# Antibody replacements against an MJ1316 domain

The target, an MJ1316 RNA cyclic group end recognition domain-containing protein from Methanomicrobiales: MRTSQALLLRYRHDPSFEFSRVLVTYVDRGAPGDLSSVGGGEIVRLGPGFFDVLREERAVTVPYHRIRRISYDGVVVWEKE

The starting antibody Fv: VH: EVQLVESGAEVKKPGSSVKVSCKASGGTINNDAVSWVRQAPGQGLEWMGGILLSLGLTNYAQKFQGRVTITADRSTSTVYMELSGLRSEDTAVYYCARQKIGRDSQGMDLWGRGTLVTVSS VL: QSVLTQPPSASGTPGQRVTISCSGSSSNIRYFSVYWYQQLPGTAPKLLIYRDDKRPSGVPDRFSGSKSGTSASLAISGLRSEDEADYYCATFDDSLDAWVFGGGTKLTVL

Modelled complex:
Amino acid sequence: MRTSQALLLRYRHDPSFEFSRVLVTYVDRGAPGDLSSVGGGEIVRLGPGFFDVLREERAVTVPYHRIRRISYDGVVVWEKE
Amino acid sequence: EVQLVESGAEVKKPGSSVKVSCKASGGTINNDAVSWVRQAPGQGLEWMGGILLSLGLTNYAQKFQGRVTITADRSTSTVYMELSGLRSEDTAVYYCARQKIGRDSQGMDLWGRGTLVTVSS
Amino acid sequence: QSVLTQPPSASGTPGQRVTISCSGSSSNIRYFSVYWYQQLPGTAPKLLIYRDDKRPSGVPDRFSGSKSGTSASLAISGLRSEDEADYYCATFDDSLDAWVFGGGTKLTVL
Repeated sequence: MRTSQALLLRYRHDPSFEFSRVLVTYVDRGAPGDLSSVGGGEIVRLGPGFFDVLREERAVTVPYHRIRRISYDGVVVWEKE
Repeated sequence: EVQLVESGAEVKKPGSSVKVSCKASGGTINNDAVSWVRQAPGQGLEWMGGILLSLGLTNYAQKFQGRVTITADRSTSTVYMELSGLRSEDTAVYYCARQKIGRDSQGMDLWGRGTLVTVSS
Repeated sequence: QSVLTQPPSASGTPGQRVTISCSGSSSNIRYFSVYWYQQLPGTAPKLLIYRDDKRPSGVPDRFSGSKSGTSASLAISGLRSEDEADYYCATFDDSLDAWVFGGGTKLTVL
């Protein structure tokens, strides 16, 4: 499994990882450089086709296809082709 | 016990490139990440970039983007760092450092002895 | 002008407790684990503390780490002459998308 969703589910559920050490960088139009990053602790849901992040007391939905990079403990573990 | 063996000291002219190697001995680093960290004489530690060997995925500090290339050869468990467009301020000791991936990782817990690169005309 | 600010020097006498601070920001220490490295003269850095407050095997319990808000601290109790070294804090910074080190603290044992 090589999709961003599959990797996030693995880090969320595999006990050899700690999800709070995940960082997800995704396309966010209007943000500086059109990119934003969220930590695993800010991801409130991994849904079908999307994930929800907590931003300023509300959930923001981001499709998985907007993910550009995933890191774990400061190491890039997935990058969009 | 795994050790990281770095290539020997180098003297380079401004404008040239250097390629430093970092080889695992007594084990493998093929499932790990390796960072390159440099230290100019009398100065502190500066992270340059790193690579996850299993996937060849890299991340570079913005200061070095476009000048540094980090690669890995998993058949020899070796990582390379190439820095181009050398200037006198690139004179430093270049360290490689291994980081395991997972809940039990301890950050950069294994370091090479360092490679001195001197840039002078 | 390190992203992480450490005092450039610290000192103590044998048996004392010294602390070394590491001041960061909400783009680094607030959200990412802090690591401490010891660098003896002429040698490579050695991991001393990982994930804020944990010791790798072989590091004595007189070394301890802590973190509060955007700052971290290394404490060395029962100071010994062999503790004379440079000490660096490190963490990840998500605004720079990079690992960052403090400027280092030279510890002198009097």

The site spans the target's Pro15–Glu18 loop, Arg21, Leu23 and the strands around the Asp73–Gly74 turn. Antibody residues are labelled heavy or light and numbered sequentially along each chain; all others are the target's. Every structure and outcome here is computed by a model, not measured.

Each variant is compared with the working design, the best so far.

## Heavy G102T, light F92Y and D97G

Heavy Gly102's backbone hydrogen-bonds to Arg21, light Phe92 touches Gly74, and light Asp97 salt-bridges Arg69. What happens when all three change?

Prediction: The variant is less likely to bind. Light Tyr92 still touches Gly74, but the hydrogen bond and salt bridge disappear, probably outweighing a new bond from light Asp94 to Ser37.

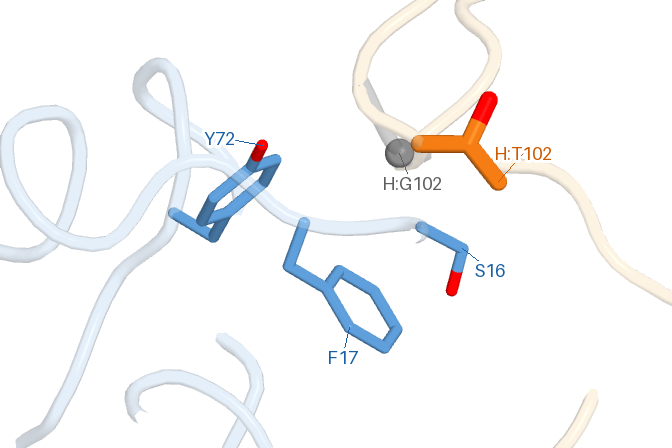
Heavy G102T near Ser16, Phe17 and Tyr72, with old side chains gray, new ones orange and target residues blue. The close-ups each come from a single predicted structure, whose polar contacts are dashed; the description keeps to bonds found in a majority of the models.

## Heavy R103A, light F32N and D97S

Heavy Arg103, in CDR-H3, hydrogen-bonds along the Pro15–Phe17 backbone and salt-bridges Glu18. Light Phe32 meets Leu23, and light Asp97 meets Arg69. Can smaller residues serve?

Prediction: Binding becomes far less likely, and the model finds no reliable arrangement. Removing two charge pairs and a hydrophobic contact plausibly costs too much.

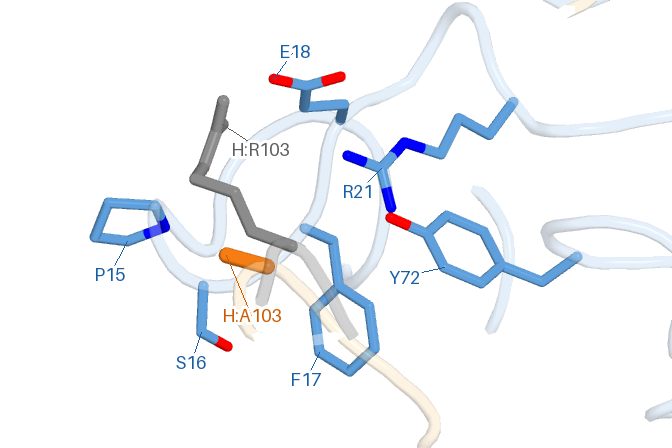
Heavy R103A beside Pro15–Glu18 and Arg21.

## Heavy R103N, light D97R

Heavy Arg103 pairs with Glu18, and light Asp97 with Arg69. What if one turns neutral and the other positive?

Prediction: The odds of binding fall. Heavy Asn103 still hydrogen-bonds to the loop's backbone, but both salt bridges are gone, and light Arg97 probably repels Arg69.

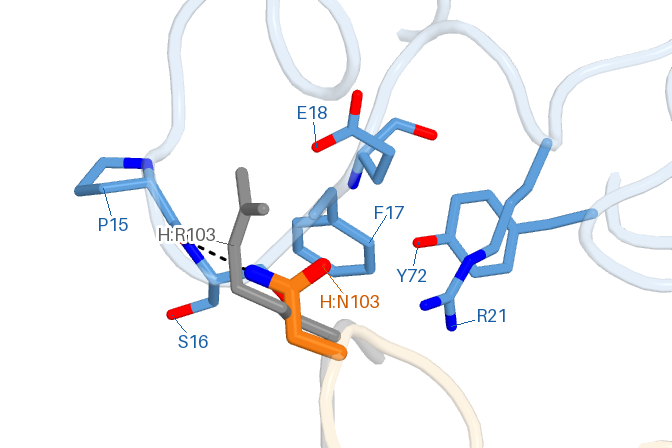
Heavy R103N beside Pro15–Glu18 and Arg21.

## Heavy N59M, Q99K and R103K

Heavy Asn59 touches Val76, heavy Gln99 bonds to Asp73's backbone, and heavy Arg103 holds the Pro15–Glu18 loop. How do methionine and two lysines fare?

Prediction: This variant is much less likely to bind and has no dependable placement. Lysine keeps arginine's charge but may not reproduce its spread of hydrogen bonds.

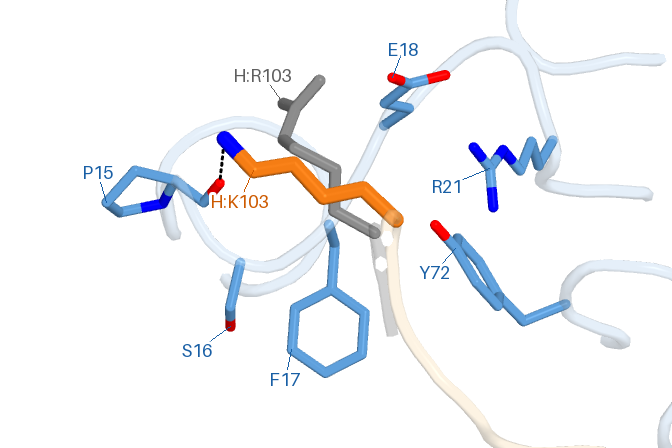
Heavy R103K beside Pro15–Glu18 and Arg21.

## Heavy I101L and R103M, light W99Y

Heavy Ile101 rests against Tyr72 and Val75, heavy Arg103 pairs with Glu18, and light Trp99 bonds to Gly74's backbone. Can similarly shaped residues substitute?

Prediction: The model rates binding far less likely and cannot settle the complex. Methionine lacks arginine's charge and donors, and tyrosine may misplace the bond to Gly74.

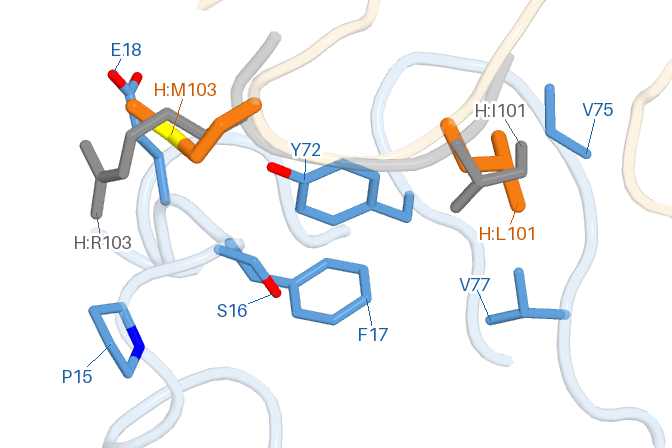
Heavy R103M and I101L near Pro15–Glu18, Tyr72 and Val75.

## Heavy R103Y, light R51H

Heavy Arg103 binds along Pro15–Glu18, while light Arg51 lies against the similarly charged Arg21. What do aromatic rings do here?

Prediction: Binding is much less likely, with the docking uncertain. Any relief of repulsion seems too small to offset losing arginine's interactions.

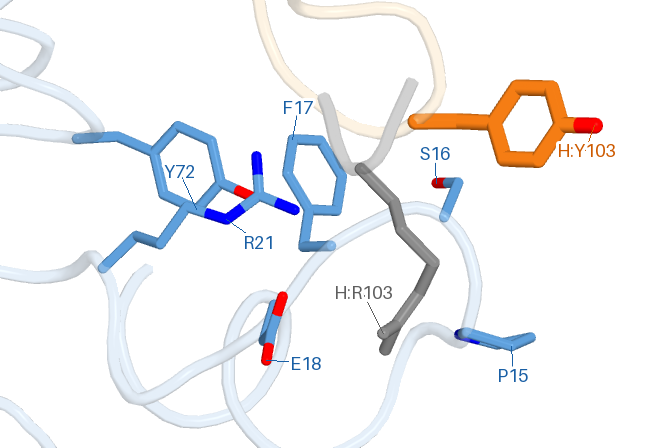
Heavy R103Y, overlaid on the earlier pose, beside Pro15–Glu18.

## Heavy L55I and L57Q

In CDR-H2, heavy Leu55 grazes Val77 and heavy Leu57 covers Val76–Trp78. What follows from isoleucine and glutamine?

Prediction: The likelihood of binding drops sharply, and no clear complex emerges. Polar glutamine probably suits this hydrophobic strand poorly.

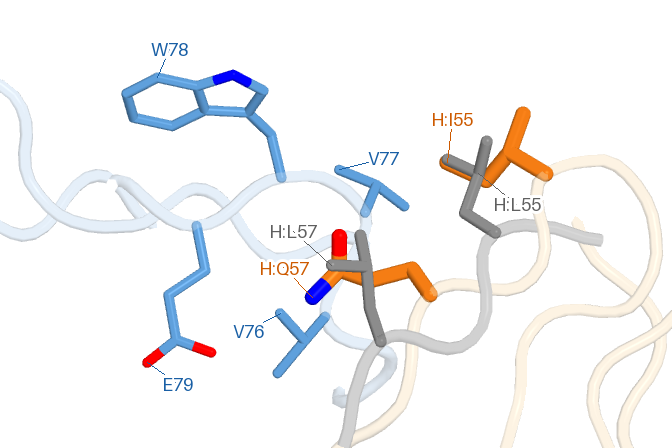
Heavy L57Q and L55I beside Val76–Glu79.

## Heavy R103P, light D97N

Heavy Arg103 and light Asp97 supply salt bridges to Glu18 and Arg69. How do proline and asparagine compare?

Prediction: The variant is less likely to bind. Proline, which cannot donate hydrogen bonds, merely leans on Ser16, and asparagine hardly reaches Arg69. New links, light Arg51 to Glu18 and light Tyr35 to Asp73, may partly compensate.

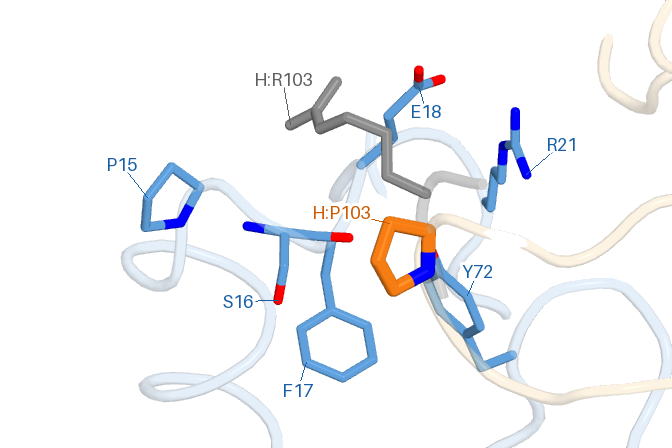
Heavy R103P beside Pro15–Glu18 and Arg21.

## Heavy R103V and S105H

Heavy Arg103 grips the Pro15–Glu18 loop, and heavy Ser105 skims Arg21 and Asp73. Can valine and histidine stand in?

Prediction: Binding looks far less likely, and the antibody's position is unresolved. Valine's side chain offers no hydrogen bonds, and histidine may crowd its neighbours.

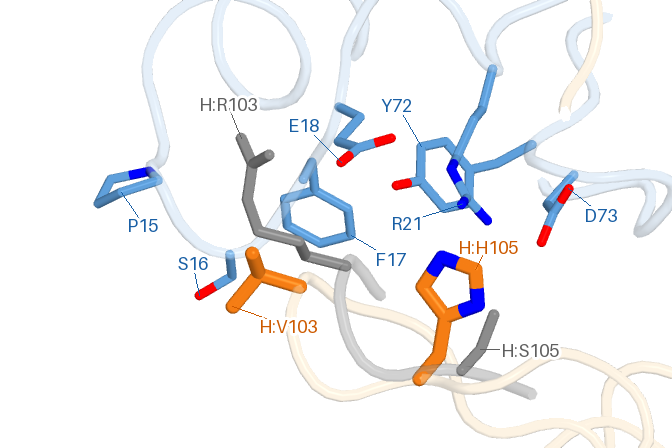
Heavy R103V and S105H near Pro15–Glu18, Arg21 and Asp73.

## Heavy L55I, light F32L

Heavy Leu55 grazes Val77, and light Phe32, in CDR-L1, sits against Leu23. What do these hydrophobic replacements change?

Prediction: This variant is more likely to bind and becomes the working design. Both new residues make only faint contact, but light Phe92 and Asp94 now reach Leu23, while heavy Arg103 stops packing against Phe17. The smaller leucine may let CDR-L3 move closer.

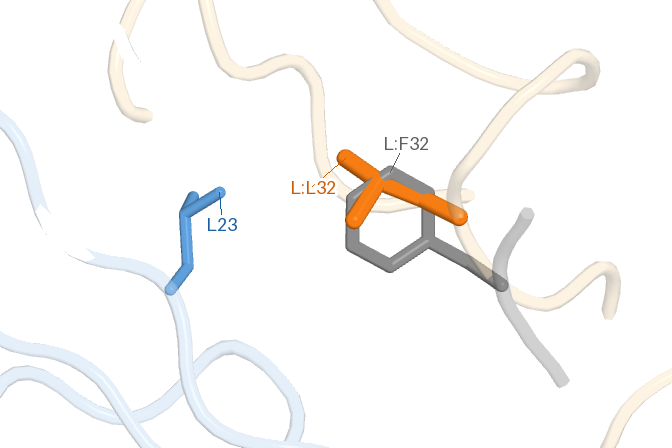
Light F32L beside Leu23.

## Heavy L52V, light Y31D and F92I

Heavy Leu52 touches Val75 and Val77, light Phe92 touches Leu23 and Gly74, and light Tyr31 has no steady partner. What if all three shrink?

Prediction: The model makes binding much less likely. The antibody shifts: heavy Val52 scarcely meets the strand, light Ile92 trades Leu23 for Val75, and heavy Gln99 loses its bond to Asp73. The shorter side chains probably seat it poorly.

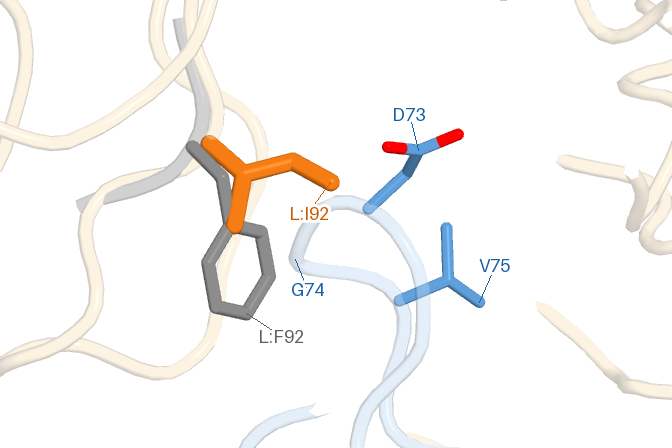
Light F92I near Asp73–Val75, with the earlier antibody overlaid on the variant's pose.

## Heavy L57A and G102R, light D94N

Heavy Leu57 covers Val76–Trp78, heavy Gly102 bonds to Arg21, and light Asp94 contacts Leu23 and Ser37. How does this combination fare?

Prediction: It is far less likely to bind and yields no trustworthy structure. Alanine presumably uncovers the strand, while arginine adds bulk and like charge near Arg21.

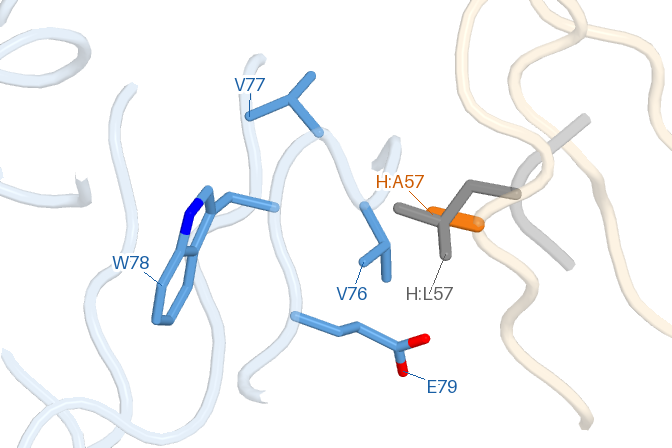
Heavy L57A beside Val76–Glu79.

## Heavy T28S, light Y31L and D94A

Heavy Thr28 and light Tyr31 have no steady contacts, and light Asp94 meets Leu23 and Ser37. What do serine, leucine and alanine bring?

Prediction: Binding becomes far more likely, making this the working design. Light Leu31 and Ala94 both press against Leu23, suggesting that a nonpolar cluster suits it better than a nearby charge. Heavy Ser28 stays clear of the target, while heavy Gly102 gains a backbone bond to Tyr72 and heavy Leu57 reaches Glu79.

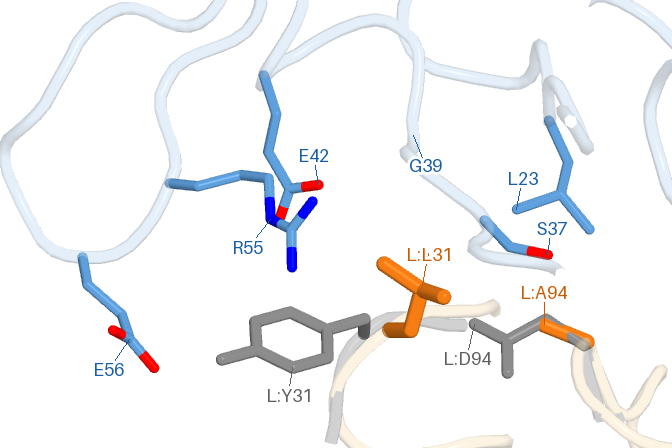
Light D94A and Y31L near Leu23 and Ser37.

## Heavy L52Y, light F92R

Heavy Leu52 lies on Val75 and Val77, and light Phe92 on Leu23 and Gly74. Can tyrosine and arginine take over?

Prediction: The variant is much less likely to bind, with no convincing fit. Tyrosine may be too bulky, and arginine brings charge to a nonpolar patch.

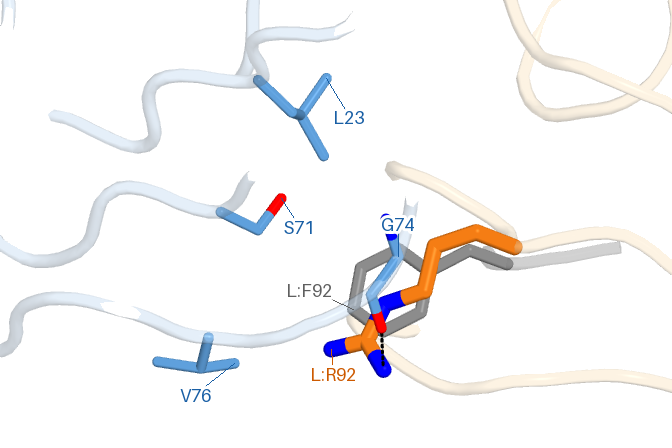
Light F92R near Leu23, Ser71 and Gly74.

## Light R51E and A94F

Light Arg51 adjoins Arg21, and light Ala94 touches Leu23. What do a reversed charge and a large ring do?

Prediction: The chance of binding falls steeply. Light Glu51 salt-bridges Arg21 but sits near the negative Asp73, and heavy Ser105 and Gly102 lose bonds to Asp73 and Tyr72. Light Phe94 contacts Leu23 and Ser37, perhaps displacing light Leu31, which loses Leu23.

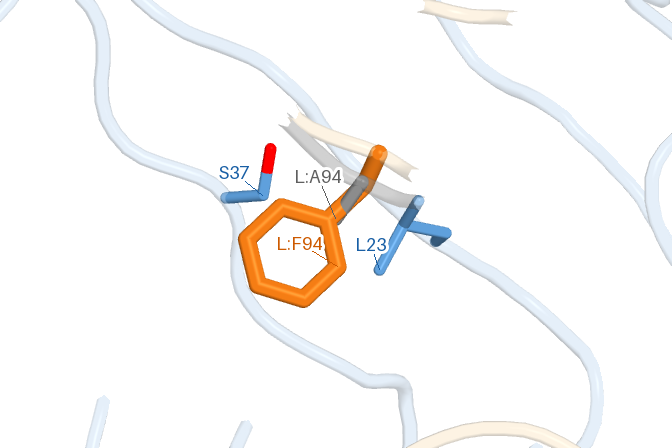
Light A94F beside Leu23 and Ser37.

## Heavy L52I and L57Y, light R51E

Heavy Leu52 and Leu57 together cover Val75–Glu79, and light Arg51 adjoins Arg21. How do isoleucine, tyrosine and glutamate compare?

Prediction: By the model, binding is far less likely, and the placement is uncertain. The new shapes may fit the strand badly, and glutamate may repel Asp73.

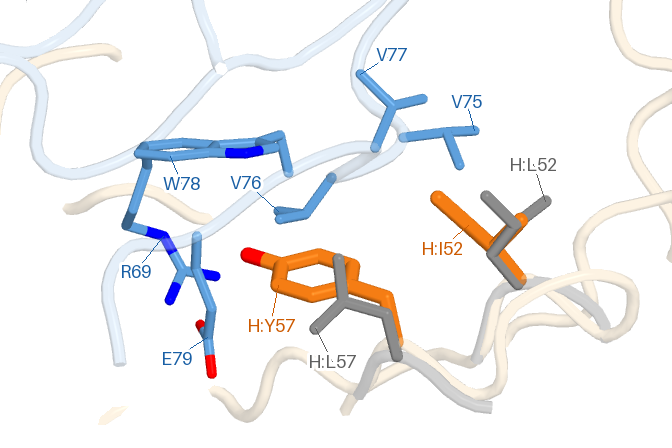
Heavy L57Y and L52I, overlaid on the earlier pose, beside Val75–Glu79.

## What this target wants

The best design carries heavy T28S and L55I with light Y31L, F32L and D94A: VH: EVQLVESGAEVKKPGSSVKVSCKASGGSINNDAVSWVRQAPGQGLEWMGGILLSIGLTNYAQKFQGRVTITADRSTSTVYMELSGLRSEDTAVYYCARQKIGRDSQGMDLWGRGTLVTVSS VL: QSVLTQPPSASGTPGQRVTISCSGSSSNIRLLSVYWYQQLPGTAPKLLIYRDDKRPSGVPDRFSGSKSGTSASLAISGLRSEDEADYYCATFDASLDAWVFGGGTKLTVL

It is predicted to be far more likely to bind than the start, with a confidently modelled interface.

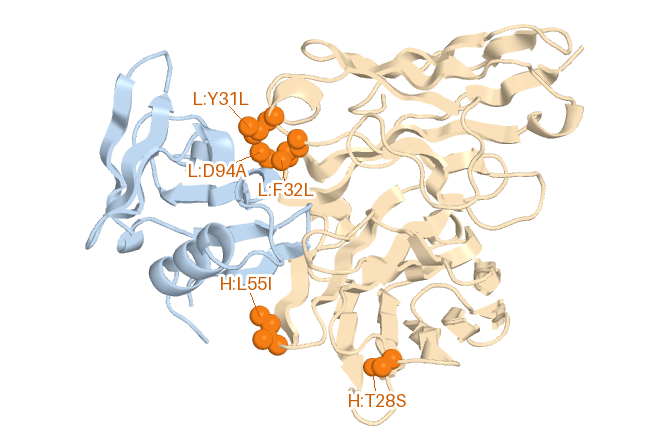
The final complex, with the target pale blue, the antibody pale orange and changed side chains as orange spheres.

Every variant combines replacements, so individual effects remain inferences. The predictions favor nonpolar side chains around Leu23 (light Leu31, Leu32, Phe92 and a small Ala94) and heavy Leu52 and Leu57 along the valine-rich strand. They favor heavy Arg103 against Pro15–Glu18, heavy Gly102 by Arg21, and light Asp97 opposite Arg69, with heavy Gln99, heavy Ser105 and light Trp99 hydrogen-bonding to the Asp73–Gly74 turn.

They disfavor giving up either salt bridge, resizing the two heavy-chain leucines, or putting charge beside Leu23. Even light Arg51, despite its like-charged neighbour, appears best left alone.